The target was an archaeal transcriptional regulator of the AsnC family. Its binding site comprised a helix, an acidic loop and the adjoining strands, and the binder was an antibody Fv.

Target sequence: MAKISAFLLIQTEVGSERNVYGRLSQIEEVDFLYELFGEWDIIAKVDVESVEALDGFISDNVRTINGVKLTSTVIISR

Starting design: VH: EVQLVESGGGLVKPGGSLKLSCAASGFTFSDYSMSWVRQTPEKRLEWVAMIKLRGKKIYYPDSVKGRFTISRDNAKNTLYLQMSSLRSEDTAMYYCARVDEFNPLAYWGQGTLVTVSA VL: DIQMTQSPASQSASLGESVTITCLASQTVDLYLAWYQQKPGKSPQLLIYAIDELADGVPSRFSGSGSGTKFSFKISSLQAEDFVSYYCQQSHSRPWTFGGGTKLEIK

Here is the predicted structure of the unmutated complex.
């Protein structure tokens, strides 16, 4: 079965960039992540089982990280 | 205290197979990604494999991809490396290591020696 | 692949001196730069992670700095036990790669 991949763009609270990055690096679904300069602070590639699982993953595992301010999701087309 | 103990190394002929084990204690094993790293006789350090905490994401460099398989048994607190199609350039001391936040290799075992020679 | 070029390969120094070891990355590694110490016959030990954060129990005479692609590791006031080997490592992009190492020798 094909899995769903997405890029998460993440904006952090000021001073929280290292904490958010460090926490994301320990998450199973995160394939890779990079720091960005600009409106967004972090981009992460994530792999999940389904589109439905993607929403749950973001709400349960990403937005719960102390210092995450905003997230934006770009689903990767096959 | 964090302890990682590798075992299973030995002498093997080219084309052979060997399975390494790493017994972990002193921390919650299932909370951490784990890695294998080797050190060649020339003292060069090479990353060999990484497995995330639930074992669903696994990564290899091209040099071992298709020949080595990393796995973990979280119930037994054990990391494994199944090696096959071994070559002389695989001769090295093999270490298991715990991967911490920011992906440093924060704790290393003592290593197990693998020698591939005809 | 990100190449890590570590220099010097060998360095001589006296007790009480300071030394600096350099790593150059072929691409940015953000914060994902670590330094390891390896004593003869032992496994590597983490000294510094995230460029400049001391690992637990590491003496303050060890320090790291740098950004982007150029990173430095400094030992101030060299002690006898410091005359061993050191490696840098990037863990930003797979494959994770190490510098070639620096052997520090007593004069």
């Amino acid at each position: 079965m094909a899995k769903i991949s997405a890029f998460l763009l993440i904006q952090t609270e000021v001073g929280s960039e290292r904490n958010v990055y460090g926490r994301l690096s320990q998450i199973e679904e995160v394939d890779f992540l990079y720091e960005l300069f600009g409106e967004w602070d972090i981009i992460a590639k994530v792999d999940v089982e389904s589109v439905e699982a993607l929403d749950g993953f973001i709400s349960d595992n990403v937005r719960t990280i102390n210092g995450v301010k905003l997230t934006s999701t770009v689903i990767i087309s096959r | 205290e964090v302890q990682l103990v590798e075992s299973g190394g030995g002498l093997v002929k080219p084309g052979g197979s060997l399975k390494l084990s790493c017994a972990a204690s002193g921390f919650t094993f299932s909370d951490y990604s784990m890695s294998w790293v080797r050190q060649t006789p020339e003292k060069r350090l090479e990353w060999v494999a990484m497995i995330k905490l639930r074992g669903k994401k696994i990564y290899y460099p091209d040099s071992v991809k298709g020949r080595f398989t990393i796995s973990r048994d979280n119930a037994k607190n054990t990391l494994y490396l199944q090696m096959s199609s071994l070559r002389s350039e695989d001769t090295a001391m093999y270490y298991c290591a715990r991967v911490d936040e920011f992906n440093p290799l924060a704790y290393w075992g003592q290593g197990t020696l693998v020698t591939v020679s005809a | 692949d990100i190449q890590m070029t570590q220099s010097p390969a060998s360095q001589s120094a006296s007790l009480g001196e300071s030394v600096t070891i350099t790593c150059l990355a072929s691409q940015t590694v953000d914060l994902y730069l670590a330094w390891y110490q390896q004593k003869p016959g032992k496994s590597p030990q983490l000294l510094i992670y995230a460029i400049d954060e001391l690992a637990d129990g590491v003496p303050s005479r060890f320090s790291g700095s740098g950004s982007g692609t150029k990173f430095s590791f400094k030992i101030s006031s060299l002690q006898a036990e410091d005359f061993v080997s050191y490696y840098c490592q990037q863990s930003h992009s797979r494959p994770w790669t190490f510098g070639g190492g620096t052997k520090l020798e007593i004069k």

Residues are numbered sequentially along each chain, not by an antibody scheme. All structures and outcomes here were predicted by a model, and none was measured in an experiment. Each step was compared with the parent sequence, meaning the best design up to that point.

Step 1, heavy-chain K52Y in CDR-H2, gave a large predicted loss. The lysine had hydrogen-bonded to the backbone of target I27 and V30 while resting against E28. With tyrosine, the model could not place the binder reliably. A rigid ring probably could not stand in for a flexible, amine-tipped side chain at this loop.

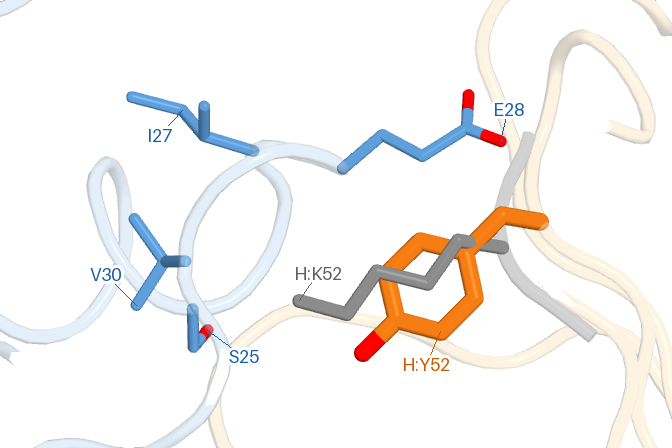
Heavy-chain K52Y, with the old side chain in gray, the new one in orange, and target S25, I27, E28 and V30 in blue. Throughout, dashed lines are the polar contacts of just the one model drawn; the text goes by what most predictions agree on, which may be fewer bonds.

Step 2, light-chain S93H in CDR-L3, left predicted binding essentially unchanged. Serine had only grazed target Y34, whereas histidine lay against it and formed a hydrogen bond. These added contacts brought no evident benefit, and the replacement was not kept.

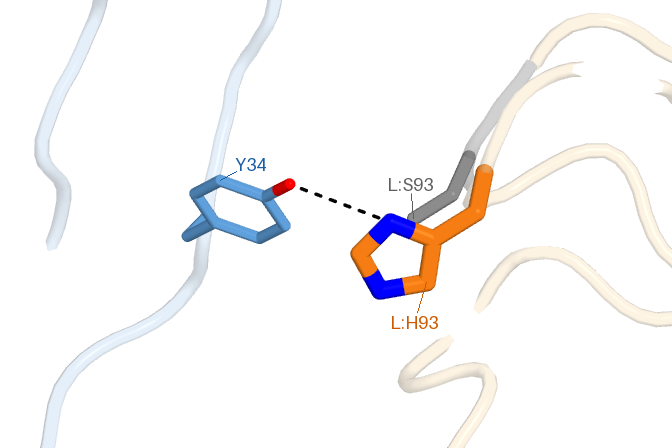
Light-chain S93H beside target Y34.

Step 3 combined heavy-chain K57H in CDR-H2 with light-chain L31Y in CDR-L1, and the design was more likely to bind, by the model. The histidine gave up the lysine's salt bridge to target D47 but added hydrogen bonding to target E28. The leucine had touched only target R18, while the tyrosine also reached Y21 and E35, its ring providing surface and its hydroxyl presumably supplying the new hydrogen bond to E35. Neither replacement was tried alone, so credit could not be assigned. Both entered the parent sequence.

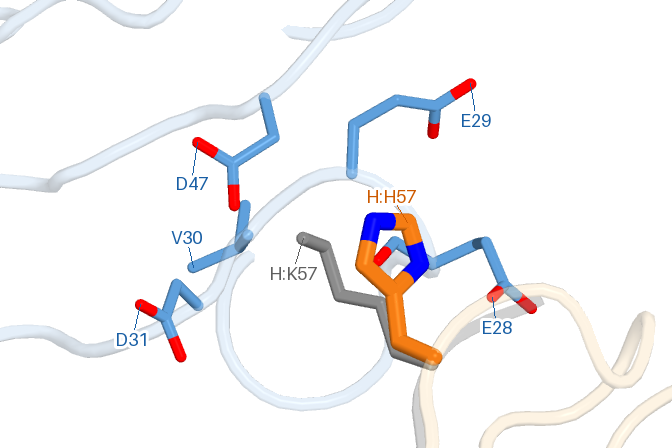
Heavy-chain K57H with target E28, E29, V30, D31 and D47.

In step 4, heavy-chain K52R/Y59K in CDR-H2 was predicted to destabilize the complex greatly. Arginine bonded to the backbone of target S25 and V30 instead of I27 and V30, and the new lysine exchanged the tyrosine's hydrogen bond to target D31 for a salt bridge. Heavy-chain E101 also lost contact with target Q26. Extra positive charge was thus no guarantee of success on this acidic surface, although either replacement could have caused the loss.

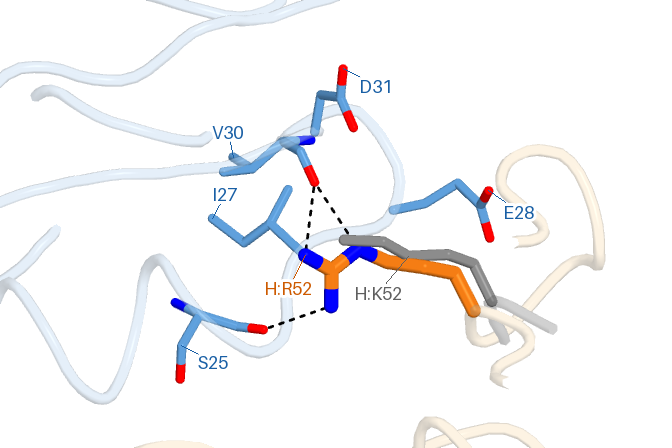
Heavy-chain K52R with target S25, I27, E28, V30 and D31.

Step 5, heavy-chain R54K in CDR-H2, produced no appreciable predicted change and was not retained. Lysine preserved the backbone hydrogen bond and packing with target E28 but lacked the salt bridge to E29, which therefore appeared dispensable.

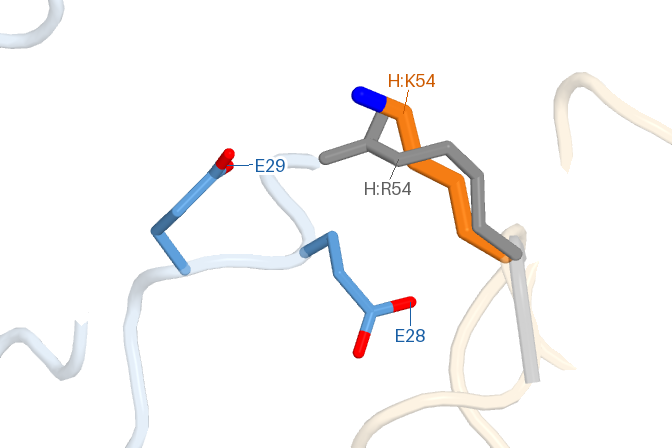
Heavy-chain R54K beside target E28 and E29.

Step 6, heavy-chain R54N, gave a predicted loss. Of the arginine's contacts, asparagine kept only the backbone hydrogen bond to target E28, and heavy-chain Y59 lost its bond to target D31. Since lysine had been tolerated, this position seemed to need a long side chain to cover E28, a positive charge near the acidic loop, or both.

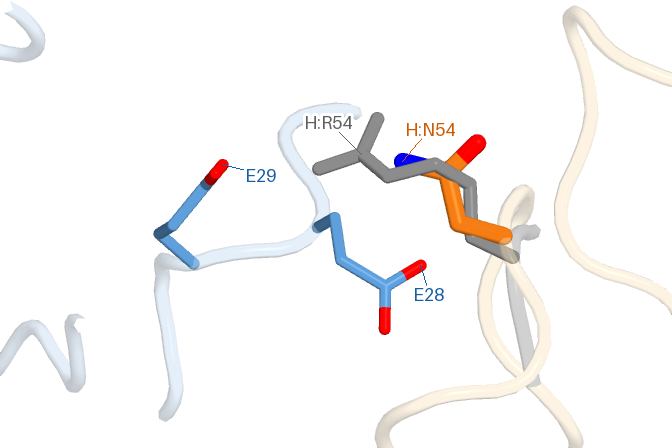
Heavy-chain R54N beside target E28 and E29.

With heavy-chain F102Y in CDR-H3, the step 7 design was less likely to bind, by the model. Tyrosine retained the phenylalanine's contacts with R18, Y21, G22 and S25 on the target helix and added a hydrogen bond to the R18 backbone. However, light-chain Y31 no longer rested on target Y21. Accommodating a polar hydroxyl there may have cost more than the new bond returned.

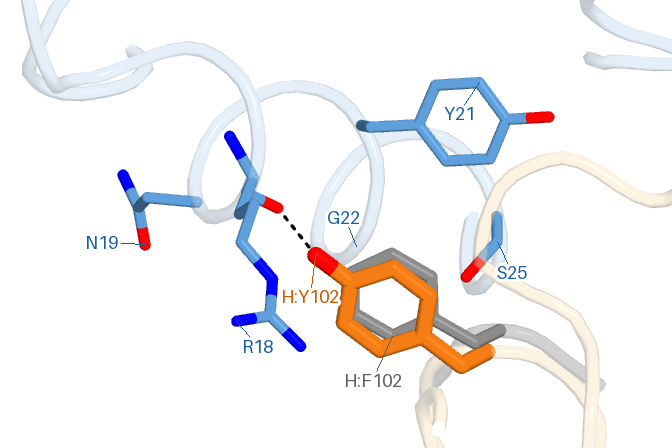
Heavy-chain F102Y with target R18, N19, Y21, G22 and S25.

Step 8, heavy-chain K56G in CDR-H2, was predicted to stabilize the complex. Glycine lost the lysine's packing against target E28 but kept the backbone hydrogen bond. Neighboring heavy-chain H57 gave up a hydrogen bond to E28 and settled against target E29, D31 and D47. The backbone freedom of glycine may have let the loop fit more closely. The replacement joined the parent sequence.

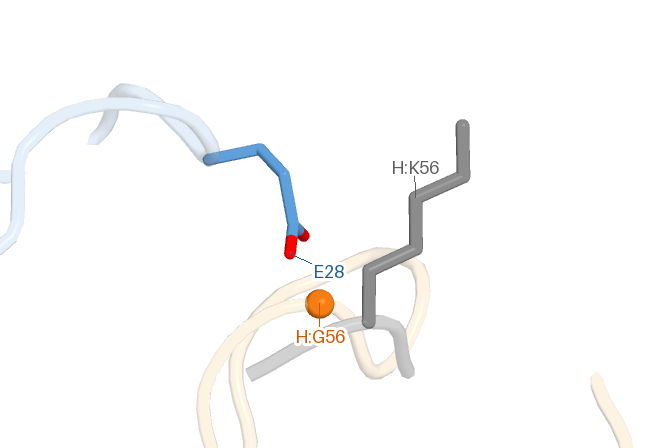
Heavy-chain K56G beside target E28.

Step 9, light-chain H92E in CDR-L3, resulted in a predicted loss. Histidine had lain against target Y34, whereas glutamate only brushed Y21 and Y34. Light-chain D30 also lost its hydrogen bonds to target Y21 and the E35 backbone, suggesting that a carboxylate at this spot disturbed an already acidic neighborhood.

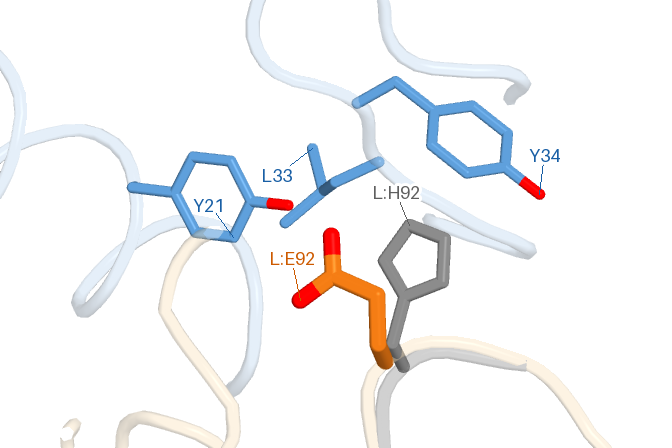
Light-chain H92E with target Y21, L33 and Y34.

In step 10, heavy-chain Y32Q/E101N, spanning CDR-H1 and CDR-H3, made binding less likely by the model. Position 32 remained marginal to target Q26 with either residue. At position 101, glutamate had touched target G22 and Q26, while the shorter, neutral asparagine reached only G22. Lost reach or charge was a plausible cause, but the two replacements were not separated.

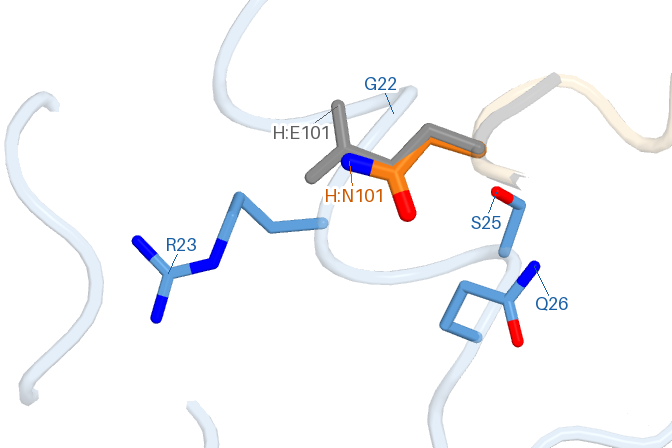
Heavy-chain E101N with target G22, R23, S25 and Q26.

Step 11, heavy-chain G55K in CDR-H2, brought a large predicted loss. Glycine had scarcely met the target, whereas lysine packed and hydrogen-bonded with E28 and formed a salt bridge to E29. Meanwhile, heavy-chain K52 lost its bond to the target I27 backbone, and the contacts of heavy-chain H57 shifted. The attractive new interactions apparently came at the expense of the loop's fit.

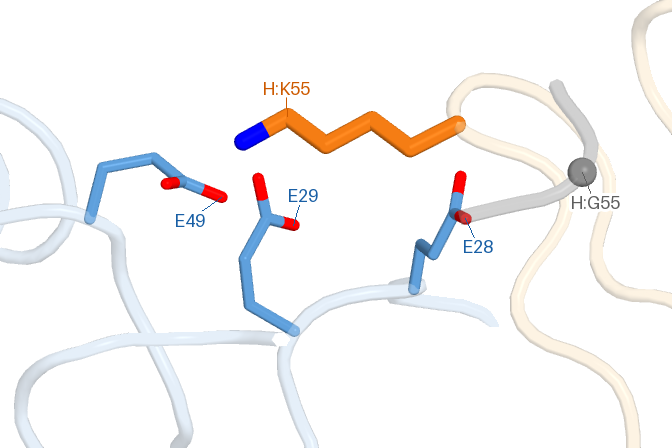
Heavy-chain G55K with target E28, E29 and E49, the old binder superimposed on the new pose.

Step 12, heavy-chain E101D in CDR-H3, was predicted to destabilize the complex. Aspartate still touched target G22 and Q26, and heavy-chain V99 and D100 gained backbone hydrogen bonds to Q26, so the contacts did not explain the result. Because charge was conserved, side-chain length seemed to matter, consistent with step 10.

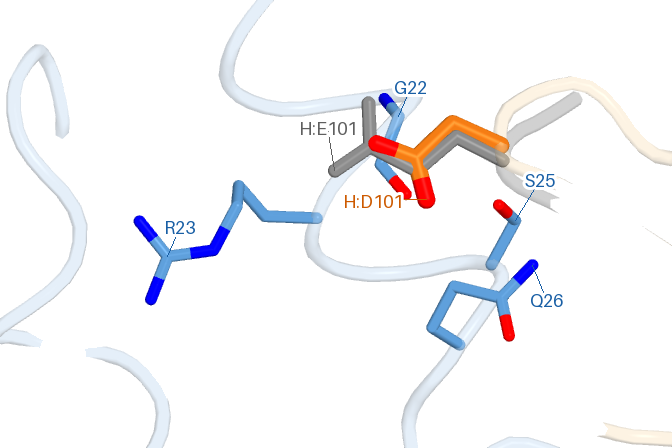
Heavy-chain E101D with target G22, R23, S25 and Q26.

Heavy-chain F102V, in step 13, gave a predicted loss. The phenylalanine had covered target R18, Y21 and G22, but valine made no persistent contact, and light-chain D30 lost its hydrogen bonds to the target. A helical glycine such as G22 leaves a shallow surface suited to a flat ring, and valine was probably too short to reach it.

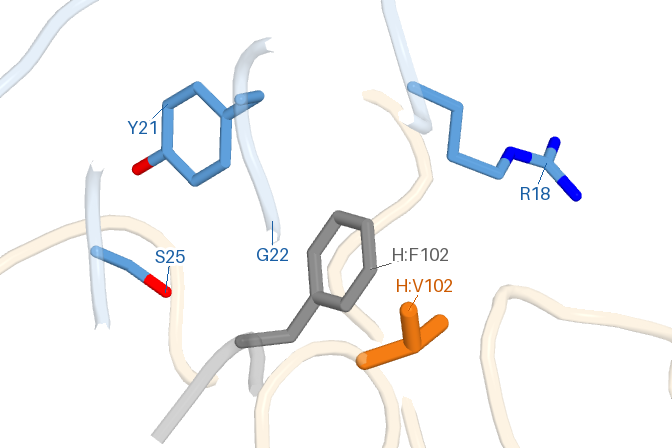
Heavy-chain F102V with target R18, Y21, G22 and S25.

Step 14, heavy-chain G55R, made the design far less likely to bind, by the model. Like glycine, arginine hardly touched target E28, and the bond between heavy-chain K52 and the target I27 backbone again disappeared. Together with step 11, this suggested that the CDR-H2 turn either required glycine's conformations or could not accommodate a long, positive side chain here.

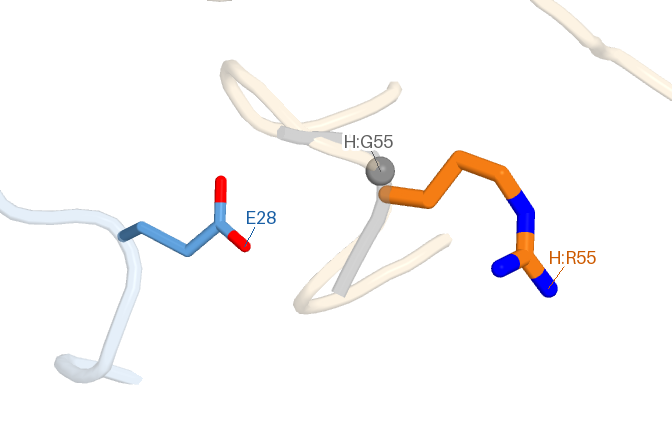
Heavy-chain G55R beside target E28.

Step 15, light-chain Y32E in CDR-L1, yielded a predicted gain. The tyrosine had rested against target Y21 and S25. Glutamate let go of S25 but stayed against Y21 and hydrogen-bonded to it, a carboxylate being a good acceptor for a phenolic hydroxyl. Light-chain H92 also gained a hydrogen bond to target Y21, as did the backbone of light-chain A50 to target R18. This polar network probably accounted for the gain, and the replacement was carried into the parent sequence.

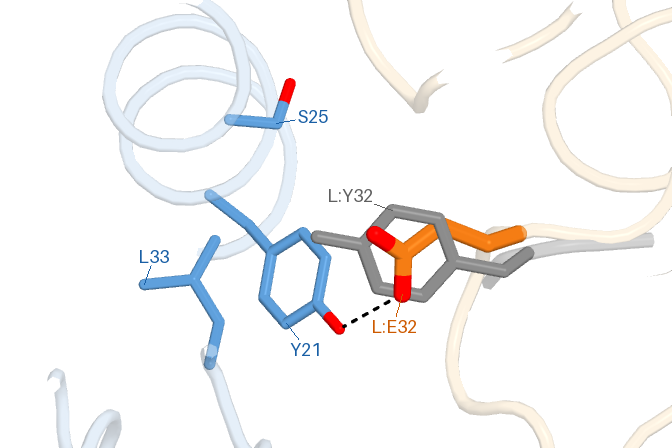
Light-chain Y32E with target Y21, S25 and L33.

In step 16, light-chain E32F was predicted to destabilize the complex. Phenylalanine kept the packing against target Y21 but could not hydrogen-bond to it. The bonds from light-chain H92 to target Y21 and from light-chain Y31 to target E35 were also lost. Both aromatic residues had now fared worse than glutamate, implying that polar pairing mattered more here than ring contact.

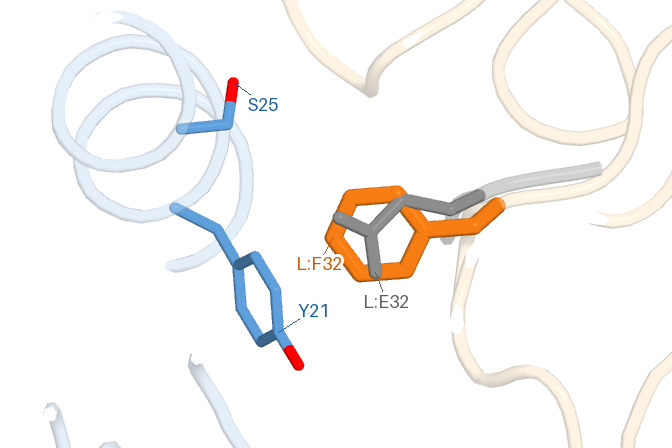
Light-chain E32F with target Y21 and S25.

Step 17, light-chain D30K in CDR-L1, led to a predicted loss. Aspartate had sat close to the like-charged target E35, and lysine turned that pairing into a salt bridge. However, it forfeited the aspartate's hydrogen bonds to target Y21 and the E35 backbone, and light-chain H92 lost its bond to Y21. These bonds seemed to outweigh the charge mismatch.

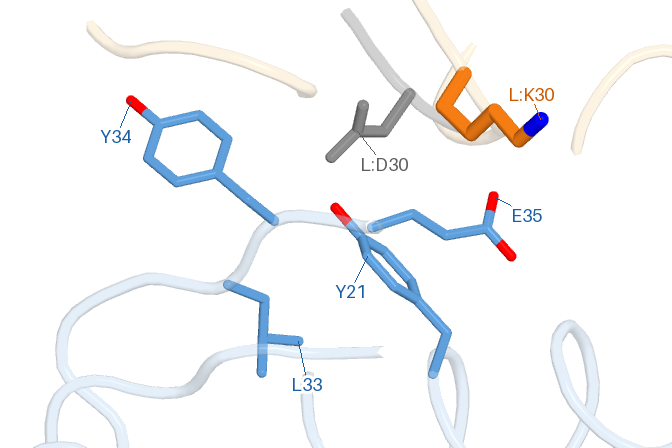
Light-chain D30K with target Y21, L33, Y34 and E35.

The best design overall came from step 15 and carried heavy-chain K56G/K57H and light-chain L31Y/Y32E. By the model, it was far more likely to bind than the starting design, and its interface was predicted with confidence.

Final design: VH: EVQLVESGGGLVKPGGSLKLSCAASGFTFSDYSMSWVRQTPEKRLEWVAMIKLRGGHIYYPDSVKGRFTISRDNAKNTLYLQMSSLRSEDTAMYYCARVDEFNPLAYWGQGTLVTVSA VL: DIQMTQSPASQSASLGESVTITCLASQTVDYELAWYQQKPGKSPQLLIYAIDELADGVPSRFSGSGSGTKFSFKISSLQAEDFVSYYCQQSHSRPWTFGGGTKLEIK

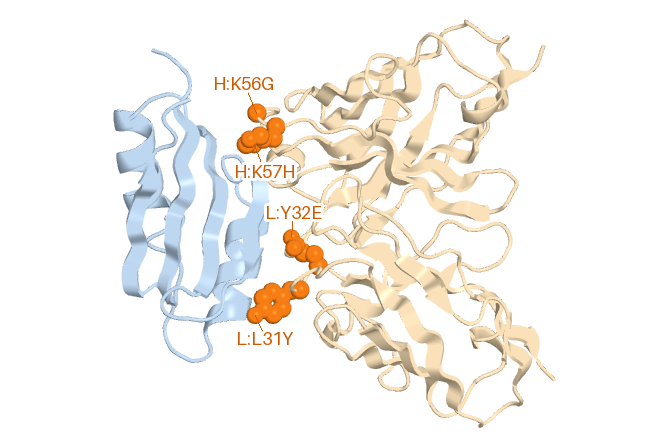
The final complex, with the target in pale blue, the binder in pale orange and the side chains that differ from the start as orange spheres.

At the target's acidic loop, the predictions favored a CDR-H2 that held E28 largely through backbone hydrogen bonds. This meant heavy-chain lysine at 52, a long positive residue at 54 and glycines at 55 and 56, with H57 and Y59 bonding to target D47 and D31, respectively. Every large predicted loss involved replacing heavy-chain K52 or losing its bond to the target I27 backbone. On the target helix, the predictions favored heavy-chain phenylalanine at 102 over G22, and glutamate at 101, which reached R23 in the final complex.

Around target Y21, Y34 and E35, the preferred partners were light-chain carboxylates at 30 and 32, histidine at 92 and tyrosine at 31, although that tyrosine was introduced only together with heavy-chain H57. Light-chain D52 and E53 formed salt bridges with target R18, as did light-chain R94 with target D31, but these positions were never varied. The predictions argued against long basic residues at heavy-chain 55, shorter side chains at heavy-chain 101 or 102, a hydroxyl on the ring at 102, glutamate at light-chain 92, and new salt bridges gained at the cost of existing hydrogen bonds to the target backbone.